# Reshaping a minibinder for a SnoaL-like protein

The target was a SnoaL-like domain-containing protein from Sphingomonas.

Target sequence: MTDNYSLLRETADHIALSRLIDSYARAIDRCDLALLRSLYADDAIHDHGAMFCGGPDAFAAFIGNTMHALVSHHFMGNRLLDITGDQATGETYAINSHVIAPGTADARDYIAGGRYLDRFRRTDAGWRITHRTRVIDWSHERPHQPGSTAAGLAIGGKWPDDASYAFLGGTIRA

Starting binder sequence: HLTPAQRKRHKKIMKLIKKEVKKSAKKHKLNDEQAGVLLEIAADVLSRRPDAQPSQAESIVQRGFGIFLAQF

This is the structural model for those sequences.
Amino acid sequence: MTDNYSLLRETADHIALSRLIDSYARAIDRCDLALLRSLYADDAIHDHGAMFCGGPDAFAAFIGNTMHALVSHHFMGNRLLDITGDQATGETYAINSHVIAPGTADARDYIAGGRYLDRFRRTDAGWRITHRTRVIDWSHERPHQPGSTAAGLAIGGKWPDDASYAFLGGTIRA
Amino acid sequence: HLTPAQRKRHKKIMKLIKKEVKKSAKKHKLNDEQAGVLLEIAADVLSRRPDAQPSQAESIVQRGFGIFLAQF
Repeated sequence: MTDNYSLLRETADHIALSRLIDSYARAIDRCDLALLRSLYADDAIHDHGAMFCGGPDAFAAFIGNTMHALVSHHFMGNRLLDITGDQATGETYAINSHVIAPGTADARDYIAGGRYLDRFRRTDAGWRITHRTRVIDWSHERPHQPGSTAAGLAIGGKWPDDASYAFLGGTIRA
Repeated sequence: HLTPAQRKRHKKIMKLIKKEVKKSAKKHKLNDEQAGVLLEIAADVLSRRPDAQPSQAESIVQRGFGIFLAQF
């Protein structure tokens, strides 16, 4: 049986790593570039092959130049984390939903199931991603049929306009 | 399976798609390798539309760019 100190540390590490994984969804879907950058160690590599491979500053700039073209909703699900000292690896299942060409007659839903493969390191500032890549397992496309919009509900937006920023303040950080 | 008329039209549409990909790459600051990937995705989108028309080249590239971004 693991002693109480080791169990508490492992439990805290799982929570911190899960917070990084969940924060990626927020950062991408809200185009919150400061949050996105904060998830990565300075020497990290984000690797989507020919689509993008580079460090975290370059990745944040790329997202900032491009991702406003898309409505997205990342659902980060079950994960397996392997933690050894100040190093960790993870596999996170995700179902990512998107509206492509939003607001046009050609709008489409694109839904992809896949997995994020991550390496992490504990830094002086906490756990950070050091390597991220993604595997796609399946995808589905269909014409977009907007649902009814309930009057008075806040509509999701990008940083800084999304209602979550005013409601939550600065309490969500990596 | 494309008919001869559809193949001729798709070749014309591919020329328009290449022009639209260059415009999209400039707009979104894509490098040449990324623009090549976008072109490949747009070509795949076209291949699934036997009845596509030249007026649809822009929307095909827009759809391809959305699929590109959806991978992140």

All structures and binding changes described here were computed, and none was measured.

## The third helix and its surroundings

The first mutant carried L69I in the binder's third helix, where leucine lay against target T66, M67 and L70. In predicted binding, L69I was an improvement over the starting design and became the running best. Isoleucine kept target T66 and L70 but lost M67, while binder K29 reached target N65. The branched side chain may have seated the helix differently, though the contacts did not clearly explain the gain.

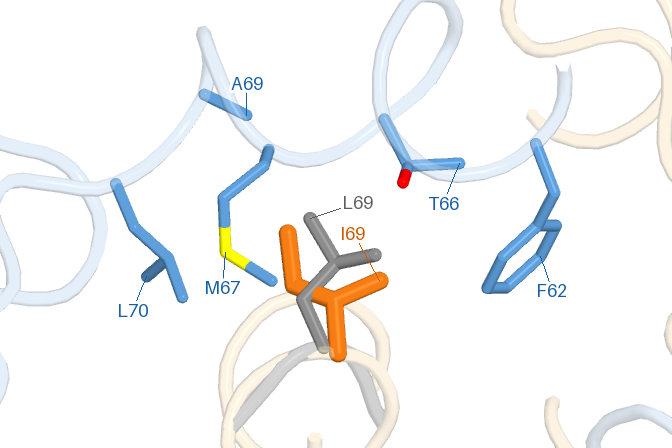
L69I near target T66, M67 and L70, with the old side chain gray, the new one orange and target residues blue. Dashes in these pictures mark polar contacts in a single prediction; some don't hold up in repeat predictions, and the text doesn't count them.

Next came K29E and R63T. Binder K29, in a loop, touched target N65; binder R63, in the third helix, formed a salt bridge with target E141 beside the like-charged R108. Under these mutations, predicted affinity held about steady, and neither was kept. Glutamate only grazed target N65, and threonine still touched target R108. Binder R49 took over the salt bridge, possibly compensating.

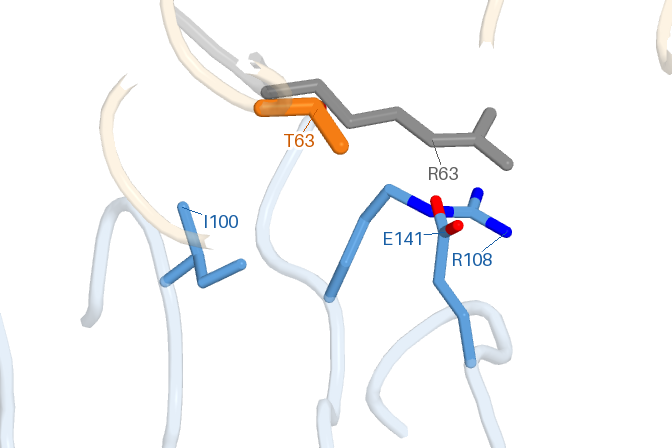
R63T with target I100, R108 and E141.

E33L was paired with Q71L. Binder E33, in the second helix, touched target A50. Binder Q71, in the tail, touched target M51 and hydrogen-bonded to target Y110 and, through its backbone, H48 and R134. The resulting mutant was predicted to be a far looser binder than the running best. Binder L33 scarcely reached target A50, while L71 gained target I136 but lost the bonds to Y110 and R134. Leaving those polar groups unpaired may have been costly, although neither mutation was isolated.

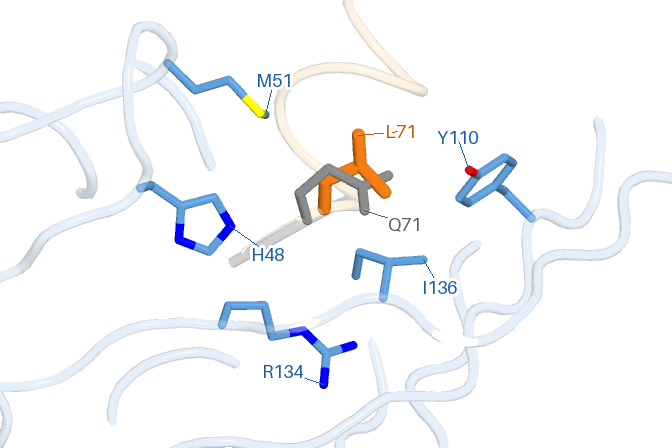
Q71L with target H48, M51, Y110, R134 and I136.

R63L and I67T replaced the arginine near target R108 and E141 and an isoleucine resting on target Y110. For this mutant, computed affinity declined. Leucine touched target D106 instead, and threonine stayed against target Y110. This time nothing replaced the salt bridge; that loss, or a more polar side chain against the aromatic ring, could have been responsible.

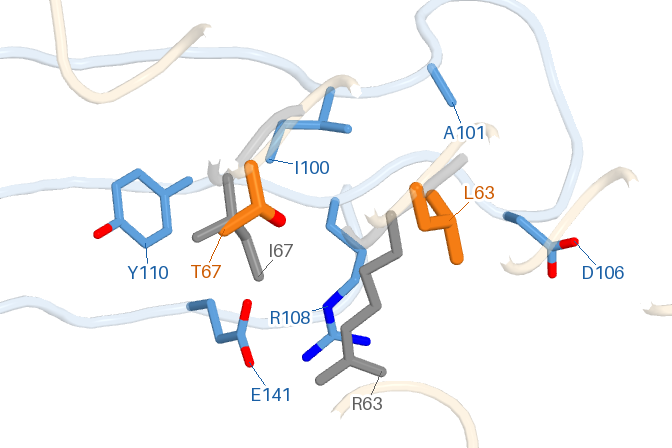
R63L and I67T with target D106, R108, Y110 and E141.

Q62V and F68S both fell in the third helix, where glutamine touched target A101 and phenylalanine lay on target M51 and F62. In modelled binding, the pair was an improvement and joined L69I in the running best. Valine merely brushed target I100 and A101, and serine retained target M51. Binder L30, Q34 and I69 gained target M51, F62 and M67, respectively, while binder E33 and Q71 lost target A50 and M51. Removing the bulky ring perhaps let neighbors settle closer, but the credit belonged to the pair.

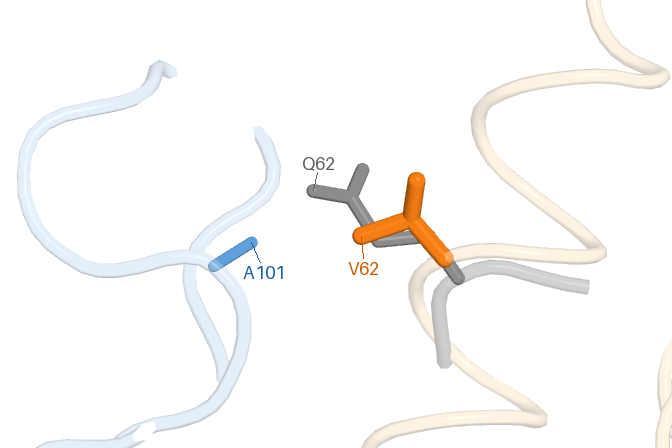
Q62V beside target A101.

E33I and F65W altered a glutamate now only skimming target A50 and a third-helix phenylalanine lying on target T66 and A69. Under these mutations, predicted affinity went down sharply. Isoleucine remained marginal, tryptophan kept only target T66, and binder L30 lost target M51. Since little changed at binder position 33, an oversized ring seemed the likelier cause.

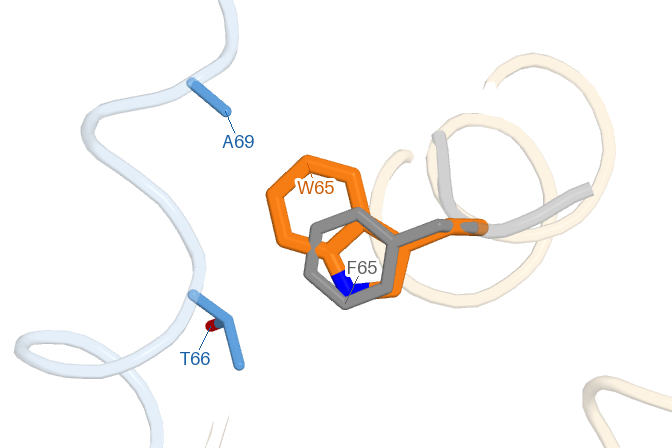
F65W with target T66 and A69.

R49M, in a loop, and G64A, in the third helix, changed residues with no lasting target contact. The result was predicted to be about as tight a binder as the running best and was not carried forward. Neither new side chain engaged the target, which probably explained the indifference.

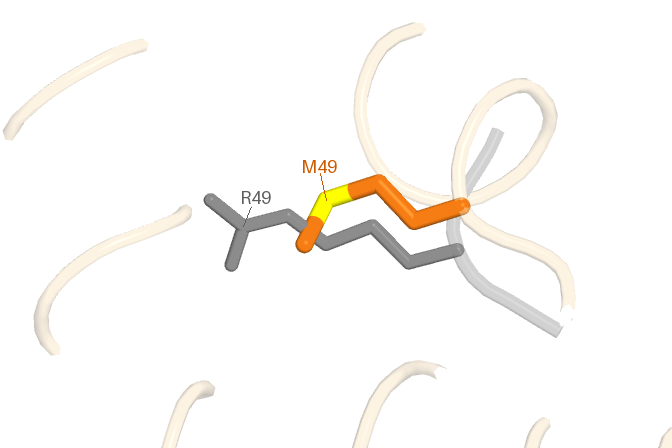
R49M, with no target residue near enough to draw.

V37N and I69V replaced a second-helix valine on target A50 and M51 and the isoleucine on target T66, M67 and L70. For this mutant, expected affinity declined. Both positions kept their partners, so the contacts offered no direct explanation. A polar amide against nonpolar neighbors, or the smaller valine filling less space, might have mattered.

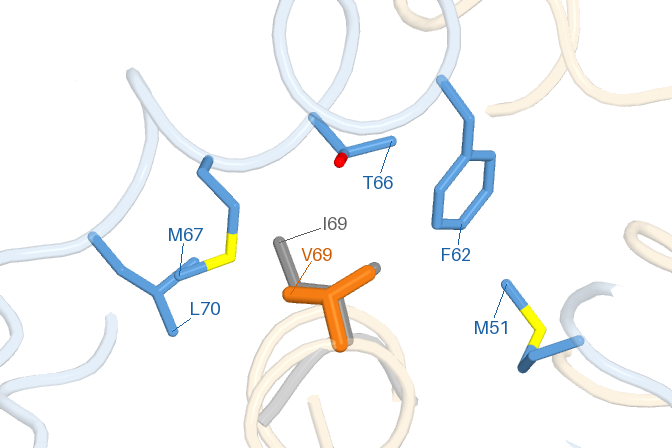
I69V with target T66, M67 and L70.

## The terminal pocket and the adjoining target helix

F72R changed the binder's last residue. Its ring sat among target H46, H48, M51, F52, F59, F62 and I63, and its backbone hydrogen-bonded to target Y24 and Y116. In predicted binding, F72R was a large step backward from the running best. Arginine touched target I28, H48 and M67 and bonded to H48 and H74, but the tyrosine bonds vanished, as did the bond from binder Q71 to target R134. This largely hydrophobic pocket probably accommodated a charge poorly.

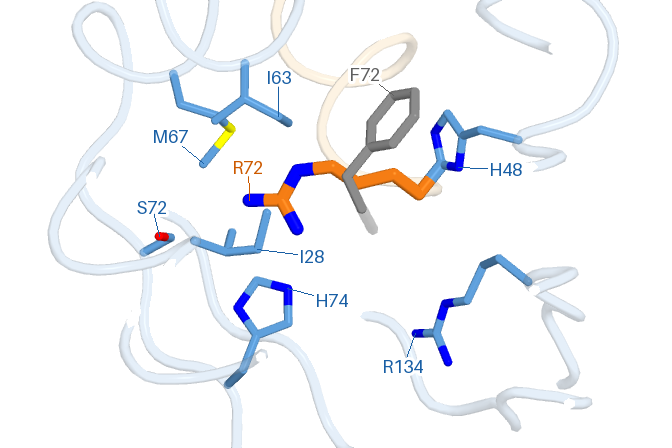
F72R with target I28, H48, M67 and H74.

S68D and F72L changed the serine on target M51 and the same pocket phenylalanine. Under this pair, computed affinity fell steeply. Aspartate hydrogen-bonded to the backbone of target A50 and M51. Leucine preserved the tyrosine bonds but lost target H46, M51 and F52, and binder Q71 lost its bond to target H48. The new bonds apparently could not offset an underfilled pocket, the cost of burying a charge, or both.

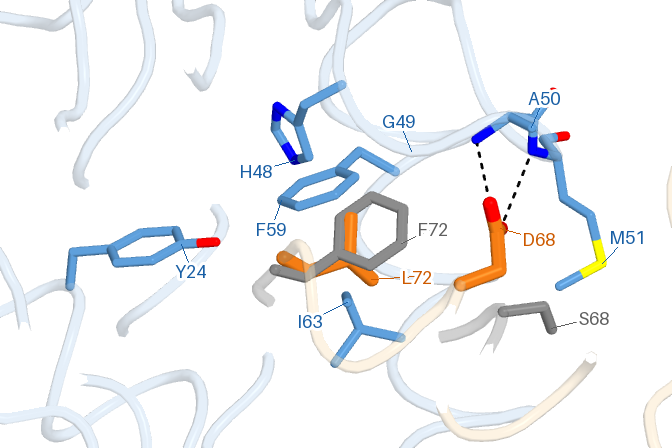
F72L and S68D with target Y24, H48, A50, M51 and F59.

F72Y added only a hydroxyl to the ring lodged among the target's aromatic residues. The resulting mutant was predicted to be a looser binder than the running best. Tyrosine kept the backbone bonds and added another to target H74, but lost target H46 and M51. The pocket seemed to prefer a ring without a polar tip.

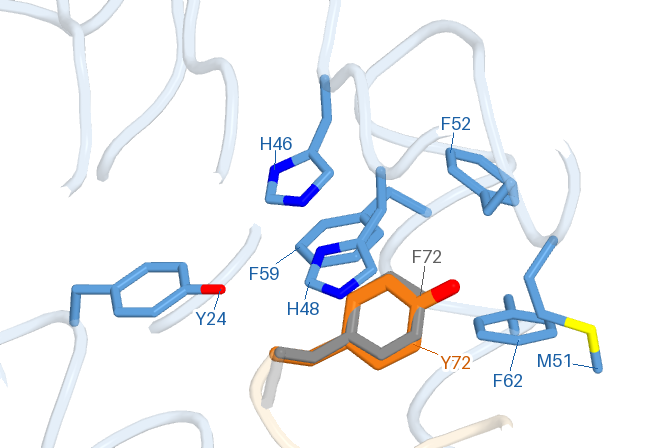
F72Y with target Y24, H46, H48, M51 and F52.

F65Y and I69T introduced hydroxyls where phenylalanine had touched target T66 and A69, and isoleucine had touched target T66, M67 and L70. For this mutant, modelled affinity declined greatly. Tyrosine bonded to the backbone of target T66 but lost A69, while threonine hardly reached its partners. Nonpolar coverage of this target surface was probably worth more than the added bond.

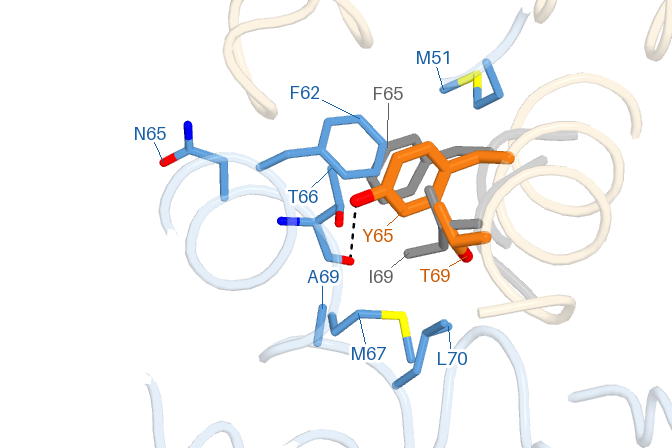
I69T and F65Y with target T66, M67, A69 and L70.

K29Y replaced the loop lysine leaning on target N65. In predicted binding, it was neither a clear gain nor a clear loss, and the running best stood. Tyrosine made the same contact, suggesting a position tolerant of quite different side chains.

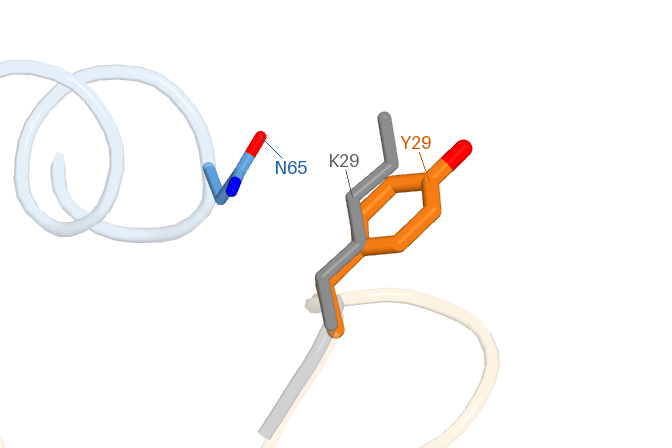
K29Y beside target N65.

## The binder's tail and the target strands

A70Q accompanied another F72L. The tail alanine had rested on target H98 and Y110, and the phenylalanine had filled the pocket. Under these mutations, expected affinity dropped a long way. Glutamine lost target H98, leucine lost target H46, M51, F52 and F59 while gaining M67, and binder Q71 no longer bonded to target Y110. Both F72L mutants fared badly, hinting that the ring mattered, though crowding by glutamine could also have contributed.

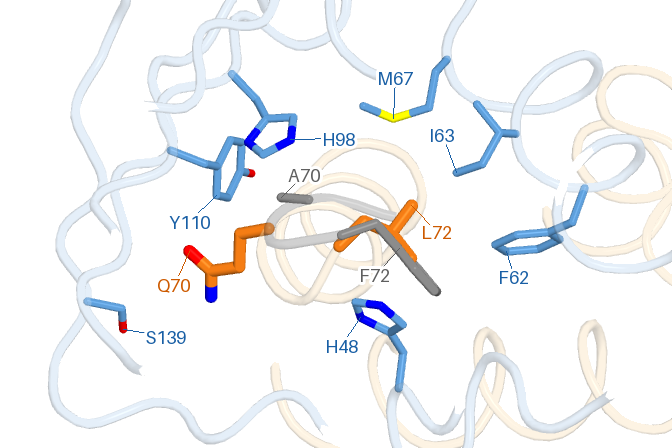
F72L and A70Q with target H48, F62, I63, H98 and Y110.

F65E and F72H replaced both the ring on target T66 and A69 and the ring in the pocket. This mutant was predicted to be a much looser binder than the running best. Neither new residue could be placed reliably, leaving no contacts to interpret. Making both hydrophobic sites polar was a plausible cause.

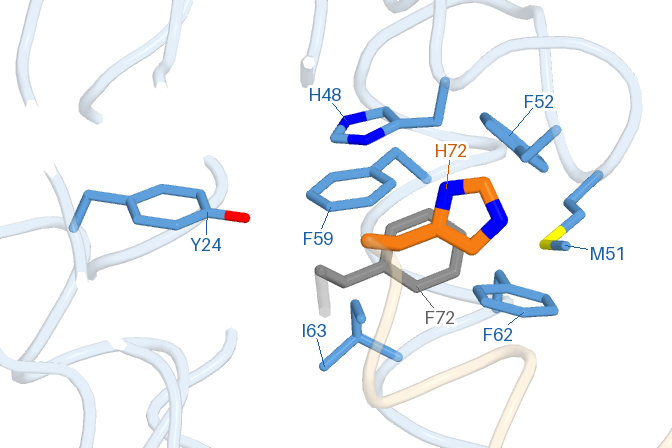
F72H with target Y24, H48, F52, F59 and F62.

S68A was combined with Q71S. Binder S68 touched target M51. Binder Q71 lay against target Y110, A112 and I136, bonding to Y110 and, through its backbone, to target H48, H98 and R134. For this mutant, predicted affinity improved, making it the running best. Alanine kept target M51, while the new serine retained only the backbone bonds to target H98 and R134. These sparser contacts did not explain the gain; alanine may have suited the methionine better, or serine may have eased crowding.

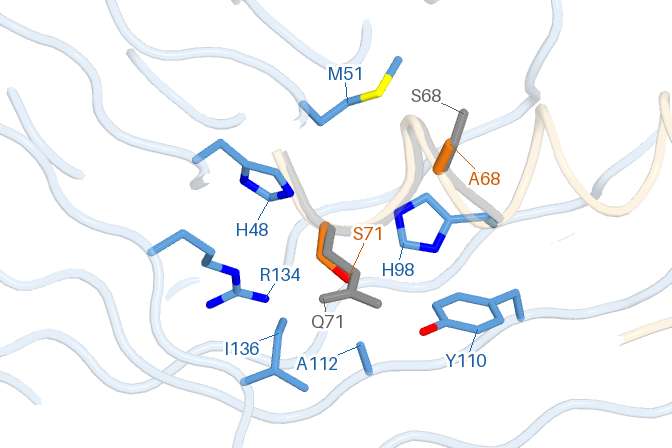
Q71S and S68A with target M51, H98, Y110 and R134.

S71I replaced that serine, whose backbone bonded to target H98 and R134. In computed binding, it was a step backward from the running best. Isoleucine gained contact with target H48, Y110 and I136 but lost the bond to H98. Its bulk may have shifted the tail out of a favorable position.

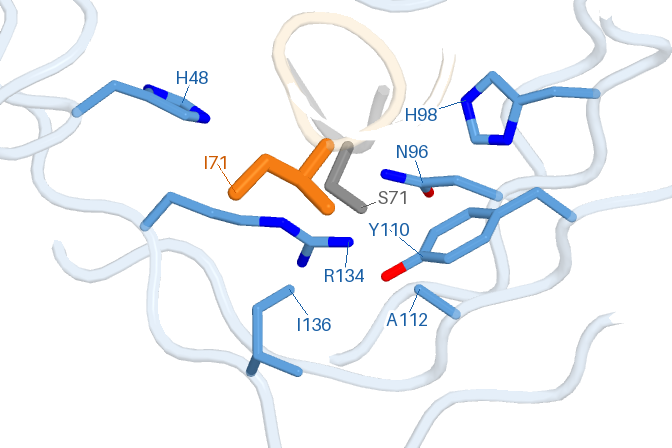
S71I with target H48, H98, Y110, R134 and I136.

## The whole interface

The best design overall carried Q62V, F68A, L69I and Q71S. It was predicted to bind far better than the starting design, with a confidently modelled interface.

Final binder sequence: HLTPAQRKRHKKIMKLIKKEVKKSAKKHKLNDEQAGVLLEIAADVLSRRPDAQPSQAESIVVRGFGIAIASF

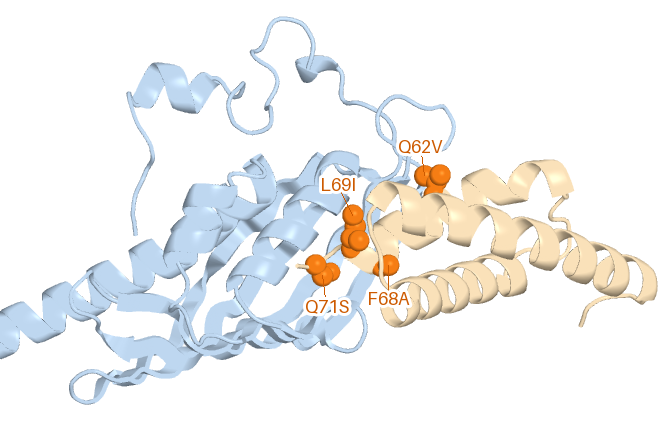
The final complex, with the target pale blue, the binder pale orange and side chains that differ from the start as orange spheres.

The predictions favored an interface carried by the binder's third helix and tail. Phenylalanine was preferred at binder position 72, filling the aromatic pocket while its backbone bonded to target Y24 and Y116. Nonpolar binder F65 and I69 covered the surface from target T66 to L70. Small binder residues A68, A70 and S71 accompanied them, with the tail backbone bonding to target H98 and R134. In support, binder V37 lay on target A50 and M51, binder I67 on target Y110, and a binder arginine paired with target E141.

The predictions argued most directly against arginine or tyrosine at binder position 72 and isoleucine at 71. Paired mutations also cautioned against larger or more polar residues at binder position 65, polar ones at 37, 67 and 69, aspartate at 68, bulk at 70, and leucine at 71 or 72. Overall, they favored a close hydrophobic fit and a compact tail over extra hydrogen bonds gained at the expense of that fit.